Researcher: A lysine projects from a helix in the middle of this site on mitochondrial ribosomal protein S6 from Polytomella. The binder is a nanobody, numbered sequentially rather than by an antibody scheme.

The target is: MPLYELLCLVKPLAKPEVATLMKGVGQRVLSKGGFITEVQSYGEQQLAYDIRRPFERYPSAHIFKMEFAAPTDSVAPLINDFKINEKFLRWVILKRPTYKRTIEELMEEVKAQENEEAKATQSA

The starting binder is: QVQLVESGGGLVQSGDSLRLSCTASGRISGFFSIGWYRQAPGKRRELVADIWIGNVLIYADSVKGRFTISRDNTKDTVYLQMNSLKPEDTAVYYCNAVHRRYGEEYWGKGTQVTVSS

Predicted starting complex, target first:
Amino acid sequence: MPLYELLCLVKPLAKPEVATLMKGVGQRVLSKGGFITEVQSYGEQQLAYDIRRPFERYPSAHIFKMEFAAPTDSVAPLINDFKINEKFLRWVILKRPTYKRTIEELMEEVKAQENEEAKATQSA
Amino acid sequence: QVQLVESGGGLVQSGDSLRLSCTASGRISGFFSIGWYRQAPGKRRELVADIWIGNVLIYADSVKGRFTISRDNTKDTVYLQMNSLKPEDTAVYYCNAVHRRYGEEYWGKGTQVTVSS
């Protein structure tokens, strides 16, 4: 069973609401036969660049990291859960290599995914 | 199979304090989460306080500043210190845990807390 690193950026909601969302993420991983090895909350953090929506800007977000093992086919349903819930601003799920990524490295992966999606949209 | 046993409930007056205990029959270090929910008559069960792996602490807005959750891994016990109790805190308080492997969920039978005016 592969190991994954998840970073979630959540709207700057009240802590209990953010916690409910992230507990739901953890329970989803577990329901797919996974197990959770670590959770880290970084609290509300100012972002280097605002996350933009059509009528909103988010200069900050609640940042959570979660490490877990799960079947490979469980990742796509989890990504869909993030896509349909507007409270999740950004996320990245990466298979863990032989070393753990830092929070800064995970944030760079979020930006890289955003850039790749922008390129794909321009090419289509 | 893990059992959760709550204790410390009772009848108190408004402004009083209580401390709830939840003792697990297994190691609480194996849980993804362990904490407290409550349910008043005719209402949905709601989260009160929770401790996650990595010592992430979560409180409902209605209890923030008044309630404190803590744990003692050597006794496999989680505590809820409830200060400045209000009649609105009257409910059955349930201990809940989710194991970090396979997502096994455990509930205690609950302990009644009643706060009179």

Modeller: That lysine is the target's Lys23, which makes a salt bridge with binder Asp50 and hydrogen bonds with Ser33 and Tyr37. Binder Phe32 and Trp52 lie against the helix and a neighbouring strand. These structures are models, and every effect on binding is an estimate that no experiment has checked.

Researcher: Each round changes the parent sequence, the best binder so far. What does Gly103→Val in CDR3 do?

Modeller: Predicted affinity is lower. Glycine only grazes target Leu30, and the valine variant cannot be placed reliably. The loop may need glycine's flexibility or small size.

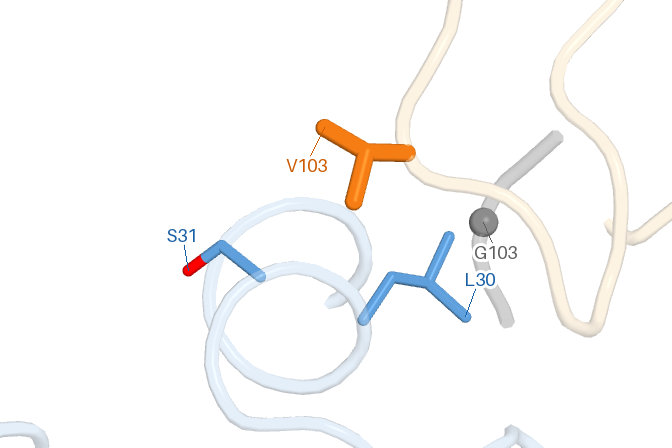
Gly103→Val near target Leu30 and Ser31, with the old side chain gray, the new one orange and target residues blue. In every panel, a dashed line is a polar contact in that particular model; the discussion ignores those that don't recur across predictions.

Researcher: And Tyr59→Phe in CDR2?

Modeller: Predicted affinity is about the same, so the parent sequence stays. Either ring just brushes target Pro16, suggesting that the hydroxyl contributes little.

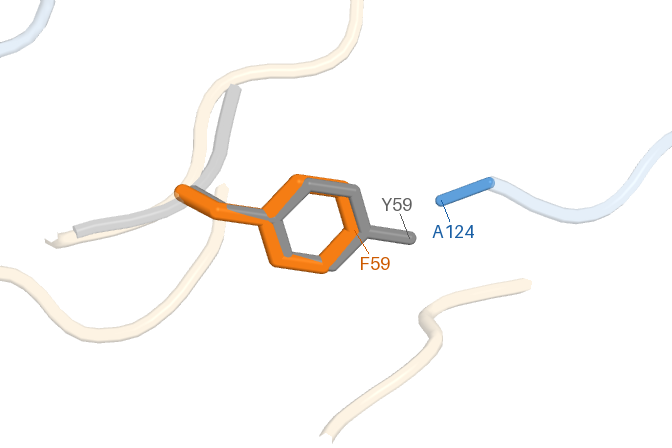
Tyr59→Phe with target Ala124, the old binder overlaid on the new pose.

Researcher: What about Trp52→Phe, also in CDR2?

Modeller: Predicted affinity is higher, and Phe52 enters the parent sequence. The smaller ring keeps target Ala19, Met22, Lys23 and Val39 but gives up Phe64. Binder Ile58 gains target Lys15, while binder Ser33 loses its hydrogen bond to Lys23. Phenylalanine may fit more comfortably between helix and strand.

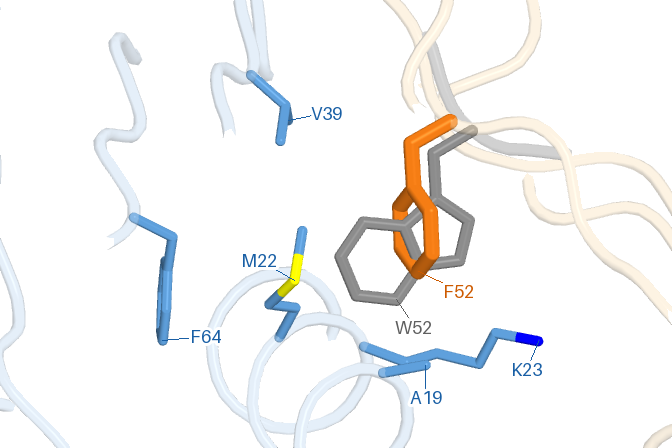
Trp52→Phe among target Ala19, Met22, Lys23, Val39 and Phe64.

Researcher: How does Val56→Thr in the same loop fare?

Modeller: It gives much higher predicted affinity and is carried forward. Valine rests against target Val39, Gln40 and Ser41. Threonine is similar in shape but hydrogen-bonds to the Val39 backbone, plausibly satisfying an exposed polar group on the strand.

Elsewhere, binder Phe32 trades target Lys23 for Leu30, and binder Gly103 gains a backbone hydrogen bond to target Gln27. Binder Arg100 loses its backbone bond to target Ile36, and binder Arg101 leaves target Phe35.

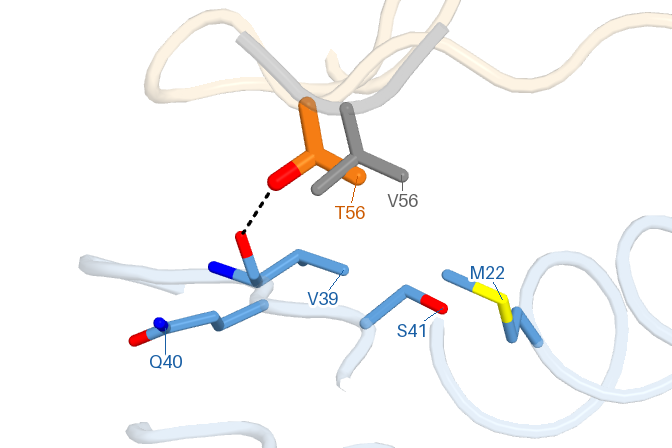
Val56→Thr beside target Met22, Val39, Gln40 and Ser41.

Researcher: What happens with Phe52→Ala?

Modeller: Predicted affinity is much lower, so Phe52 stays. No dependable pose emerges, but a methyl group presumably cannot fill the ring's space against target Ala19, Met22, Lys23 and Val39.

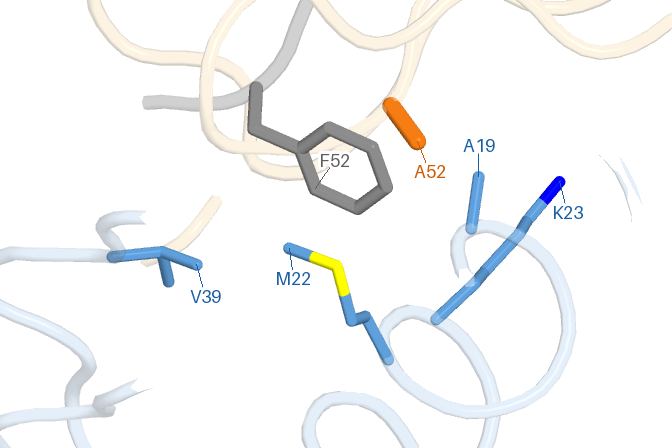
Phe52→Ala with target Ala19, Met22, Lys23 and Val39.

Researcher: And Asp50→Glu in CDR2?

Modeller: This round ends with lower predicted affinity, and Asp50 remains. Glutamate keeps the salt bridge to target Lys23 and also packs against it. However, binder Phe32 shifts from target Leu30 to Lys23, binder Ile53 from target Val39 to Thr37 and Glu38, and binder Val98 leaves target Gln27. The extra methylene may nudge the interface out of place.

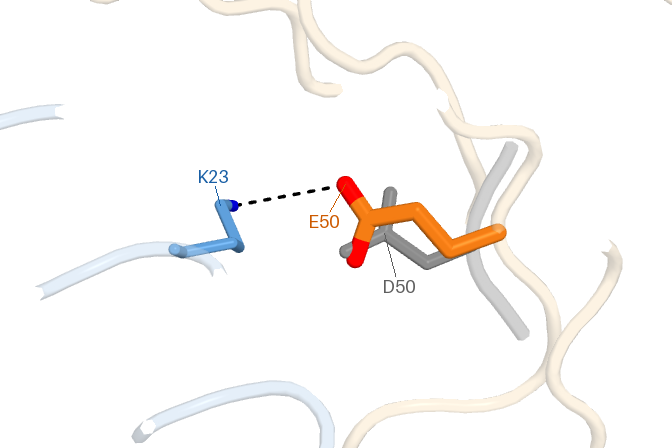
Asp50→Glu beside target Lys23.

Researcher: What does Tyr102→Val do in CDR3?

Modeller: Predicted affinity is lower, and the change is dropped. Tyrosine skims target Leu30, Ser31 and Gly33, whereas valine makes no lasting contact. Binder Val98 and Gly103 both lose target Gln27, so the branched residue may alter the loop's shape.

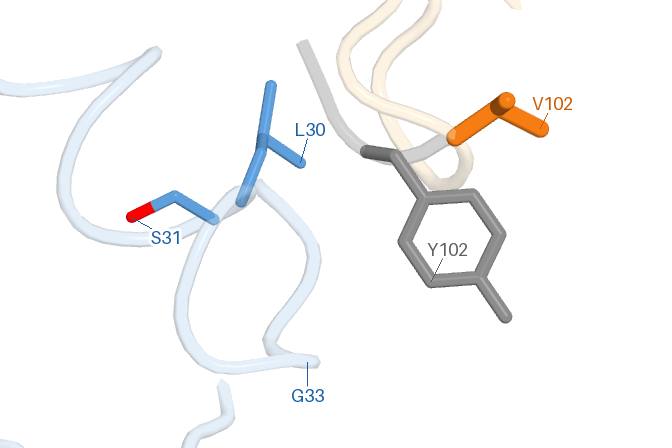
Tyr102→Val near target Leu30, Ser31 and Gly33.

Researcher: How about Phe52→Leu?

Modeller: Leucine gives lower predicted affinity and is not kept. It retains target Lys23 but loses Ala19, Met22 and Val39, and CDR3 lets go of target Gln27. Hydrophobicity alone seems insufficient, and the flat phenyl ring appears to fit best among the side chains tried.

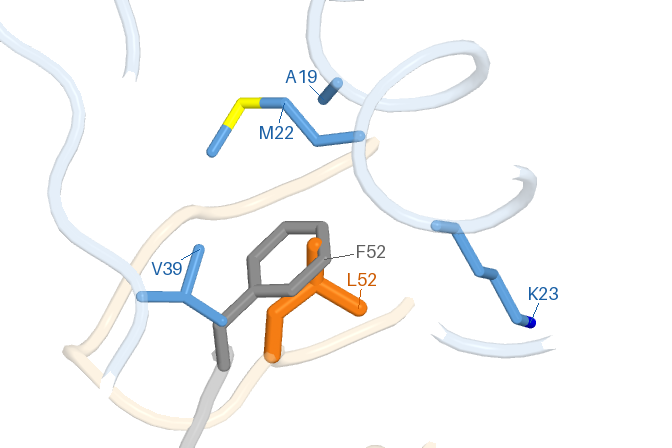
Phe52→Leu among target Ala19, Met22, Lys23 and Val39.

Researcher: And Gly103→Glu?

Modeller: Predicted affinity is lower, so glycine stays. Glutamate lies against target Leu30 and Ser31, but the backbone hydrogen bond to Gln27 disappears. Together with the valine result, this suggests that a side chain here disturbs how the loop sits.

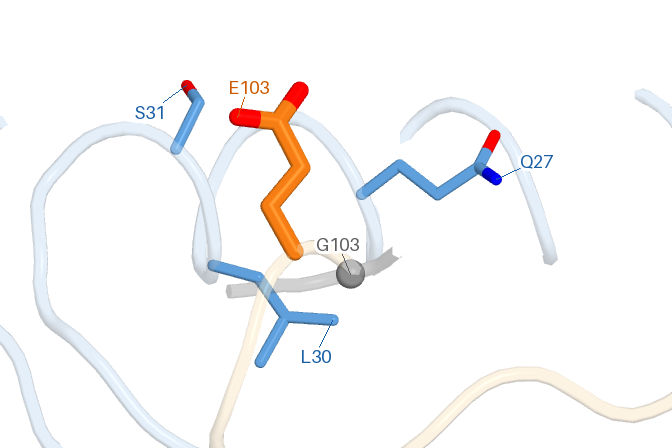
Gly103→Glu with target Gln27, Leu30 and Ser31.

Researcher: What follows from Ser33→Asp in CDR1?

Modeller: Predicted affinity is far lower, and serine is retained. In the parent sequence it has only marginal contact with target Lys23. An acid near that lysine might look attractive, but the variant has no trustworthy pose. Burying another negative charge near binder Asp50 could be costly, though the contacts cannot establish that.

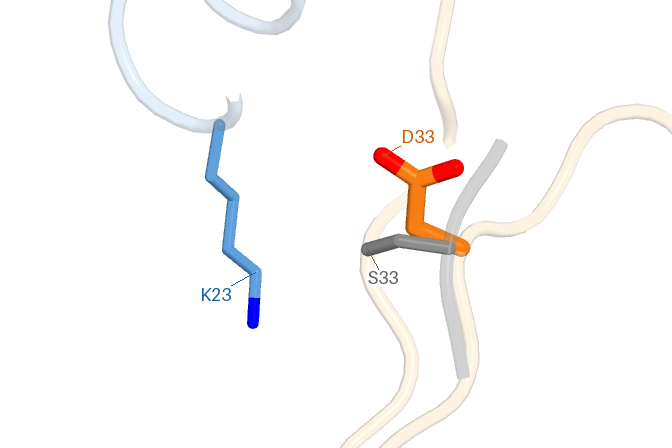
Ser33→Asp near target Lys23, the variant overlaid on the earlier design's pose.

Researcher: What about Arg100→Lys in CDR3?

Modeller: Predicted affinity is essentially unchanged, and the parent sequence stands. Arginine rests on target Phe35, while lysine only grazes Leu30 and Gly34. That packing by arginine apparently adds little overall.

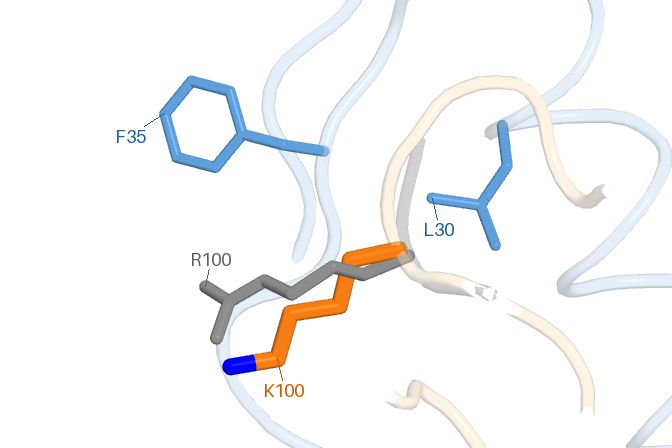
Arg100→Lys beside target Leu30 and Phe35.

Researcher: And Tyr102→Glu?

Modeller: It has much lower predicted affinity and is discarded. Tyrosine's light contacts with target Leu30, Ser31 and Gly33 go, and glutamate finds no stable partner. Binder Phe32, Ile53 and Val98 also lose target Leu30, Val39 and Gln27, respectively, though the first two find other contacts. A negative charge may be poorly suited to this uncharged patch.

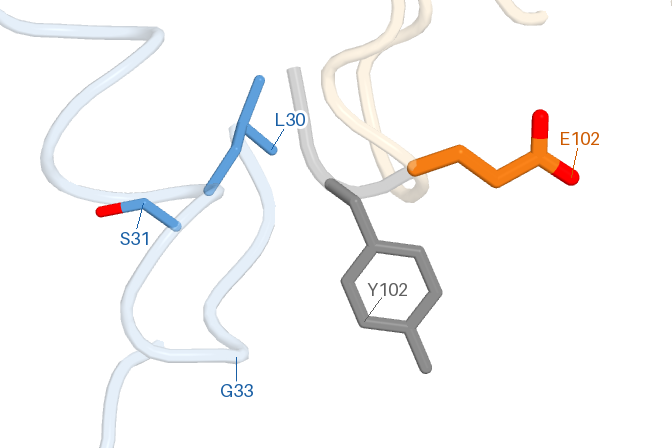
Tyr102→Glu near target Leu30, Ser31 and Gly33.

Researcher: How does Tyr102→Met compare?

Modeller: Predicted affinity holds about level, so tyrosine stays. Methionine replaces the glancing contacts with packing on target Ser31, and binder Thr56 gains target Ser41. A long, neutral side chain seems an adequate substitute for the ring.

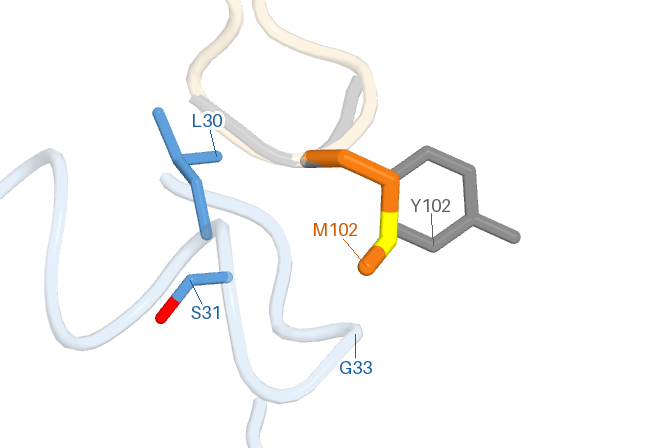
Tyr102→Met with target Leu30, Ser31 and Gly33.

Researcher: What does Ile58→Glu do in CDR2?

Modeller: Predicted affinity is far lower, leaving Ile58 in place. Isoleucine lies against target Lys15. Glutamate hydrogen-bonds to target Ser41 instead of pairing with that lysine. The new bond probably cannot repay the lost packing and the cost of stripping water from a carboxylate.

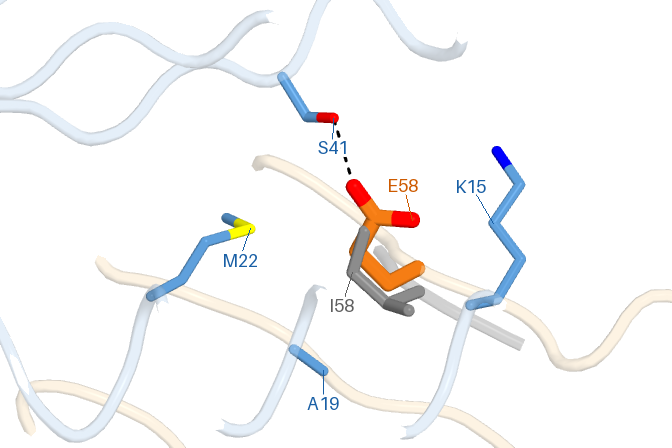
Ile58→Glu among target Lys15, Ala19, Met22 and Ser41.

Researcher: And Arg100→Leu?

Modeller: Predicted affinity is higher, and Leu100 joins the parent sequence. Arginine's packing on target Phe35 gives way to light contact with Leu30, Gly34, Phe35 and Ile36, while binder Ile53 gains target Thr37 and Glu38. Since lysine makes no real difference, removing the positive charge beside this nonpolar patch may be what helps. Leucine's own faint contacts do not explain the gain.

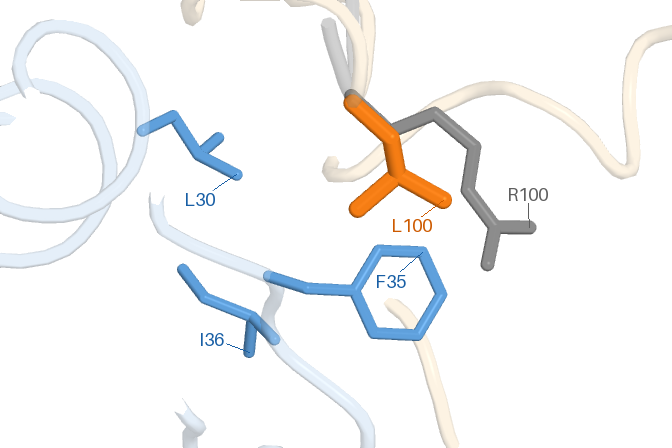
Arg100→Leu beside target Leu30, Phe35 and Ile36.

Researcher: What happens with Tyr102→His?

Modeller: Predicted affinity is similar, so the change is not adopted. Tyrosine now sits against target Gly33, whereas histidine brushes Leu30 and Ser31. As with methionine, a fairly large, mostly neutral residue appears to be tolerated.

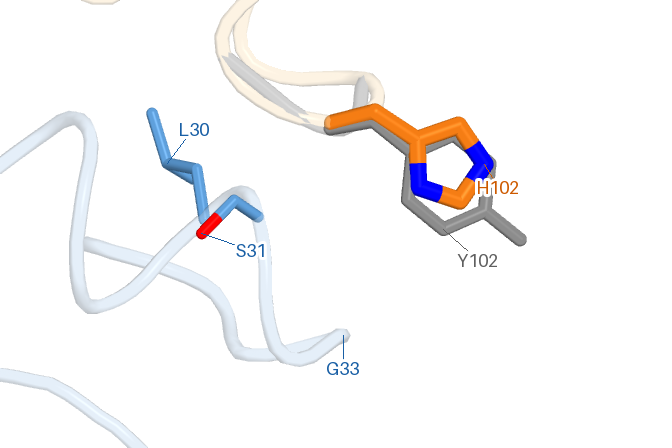
Tyr102→His near target Leu30, Ser31 and Gly33.

Researcher: How about Asp50→Ser?

Modeller: With serine, predicted affinity is lower, so aspartate stays. Position 50 loses its salt bridge to target Lys23 and has no persistent contact, and binder Tyr102 leaves target Gly33. Binder Glu105 pairs with the lysine instead, apparently without making up the loss.

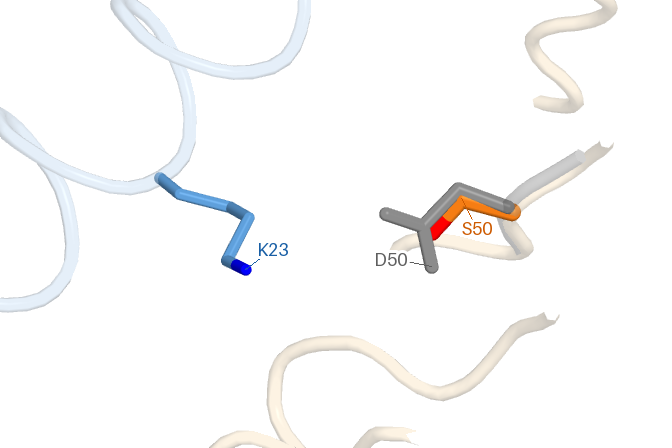
Asp50→Ser beside target Lys23.

Researcher: Which design comes out best overall?

Modeller: The one carrying Trp52→Phe + Val56→Thr + Arg100→Leu. Its predicted affinity is much higher than the starting binder's, and its interface is modelled with confidence.

Its sequence is: QVQLVESGGGLVQSGDSLRLSCTASGRISGFFSIGWYRQAPGKRRELVADIFIGNTLIYADSVKGRFTISRDNTKDTVYLQMNSLKPEDTAVYYCNAVHLRYGEEYWGKGTQVTVSS

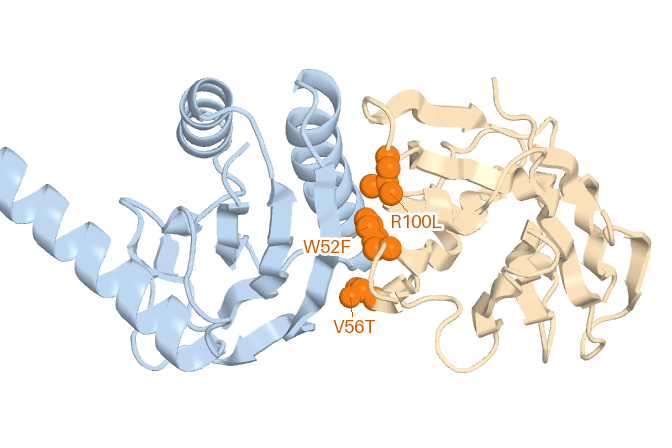
The final complex, with the target pale blue, the binder pale orange and the side chains from Trp52→Phe + Val56→Thr + Arg100→Leu as orange spheres.

Researcher: So what does this target want from a binder?

Modeller: The predictions favor a short acid at binder position 50 to pair with target Lys23, which also hydrogen-bonds to binder Tyr37 and Asn96. Around it they favor nonpolar packing, with Phe52 between helix and strand and Ile58 against target Lys15 and Ala19. Thr56 supplies a hydroxyl for the backbone of target Val39. Binder Phe32 and Ile53 also make broad contact, though no round tests them. In CDR3, the preference is for leucine over a positive charge at 100, a sizeable neutral residue at 102, and glycine at 103, whose backbone reaches target Gln27.

They argue against acids at binder positions 33, 58, 102 and 103, valine at 102 or 103, a larger ring or an aliphatic residue at 52, and lengthening or removing the acid at 50.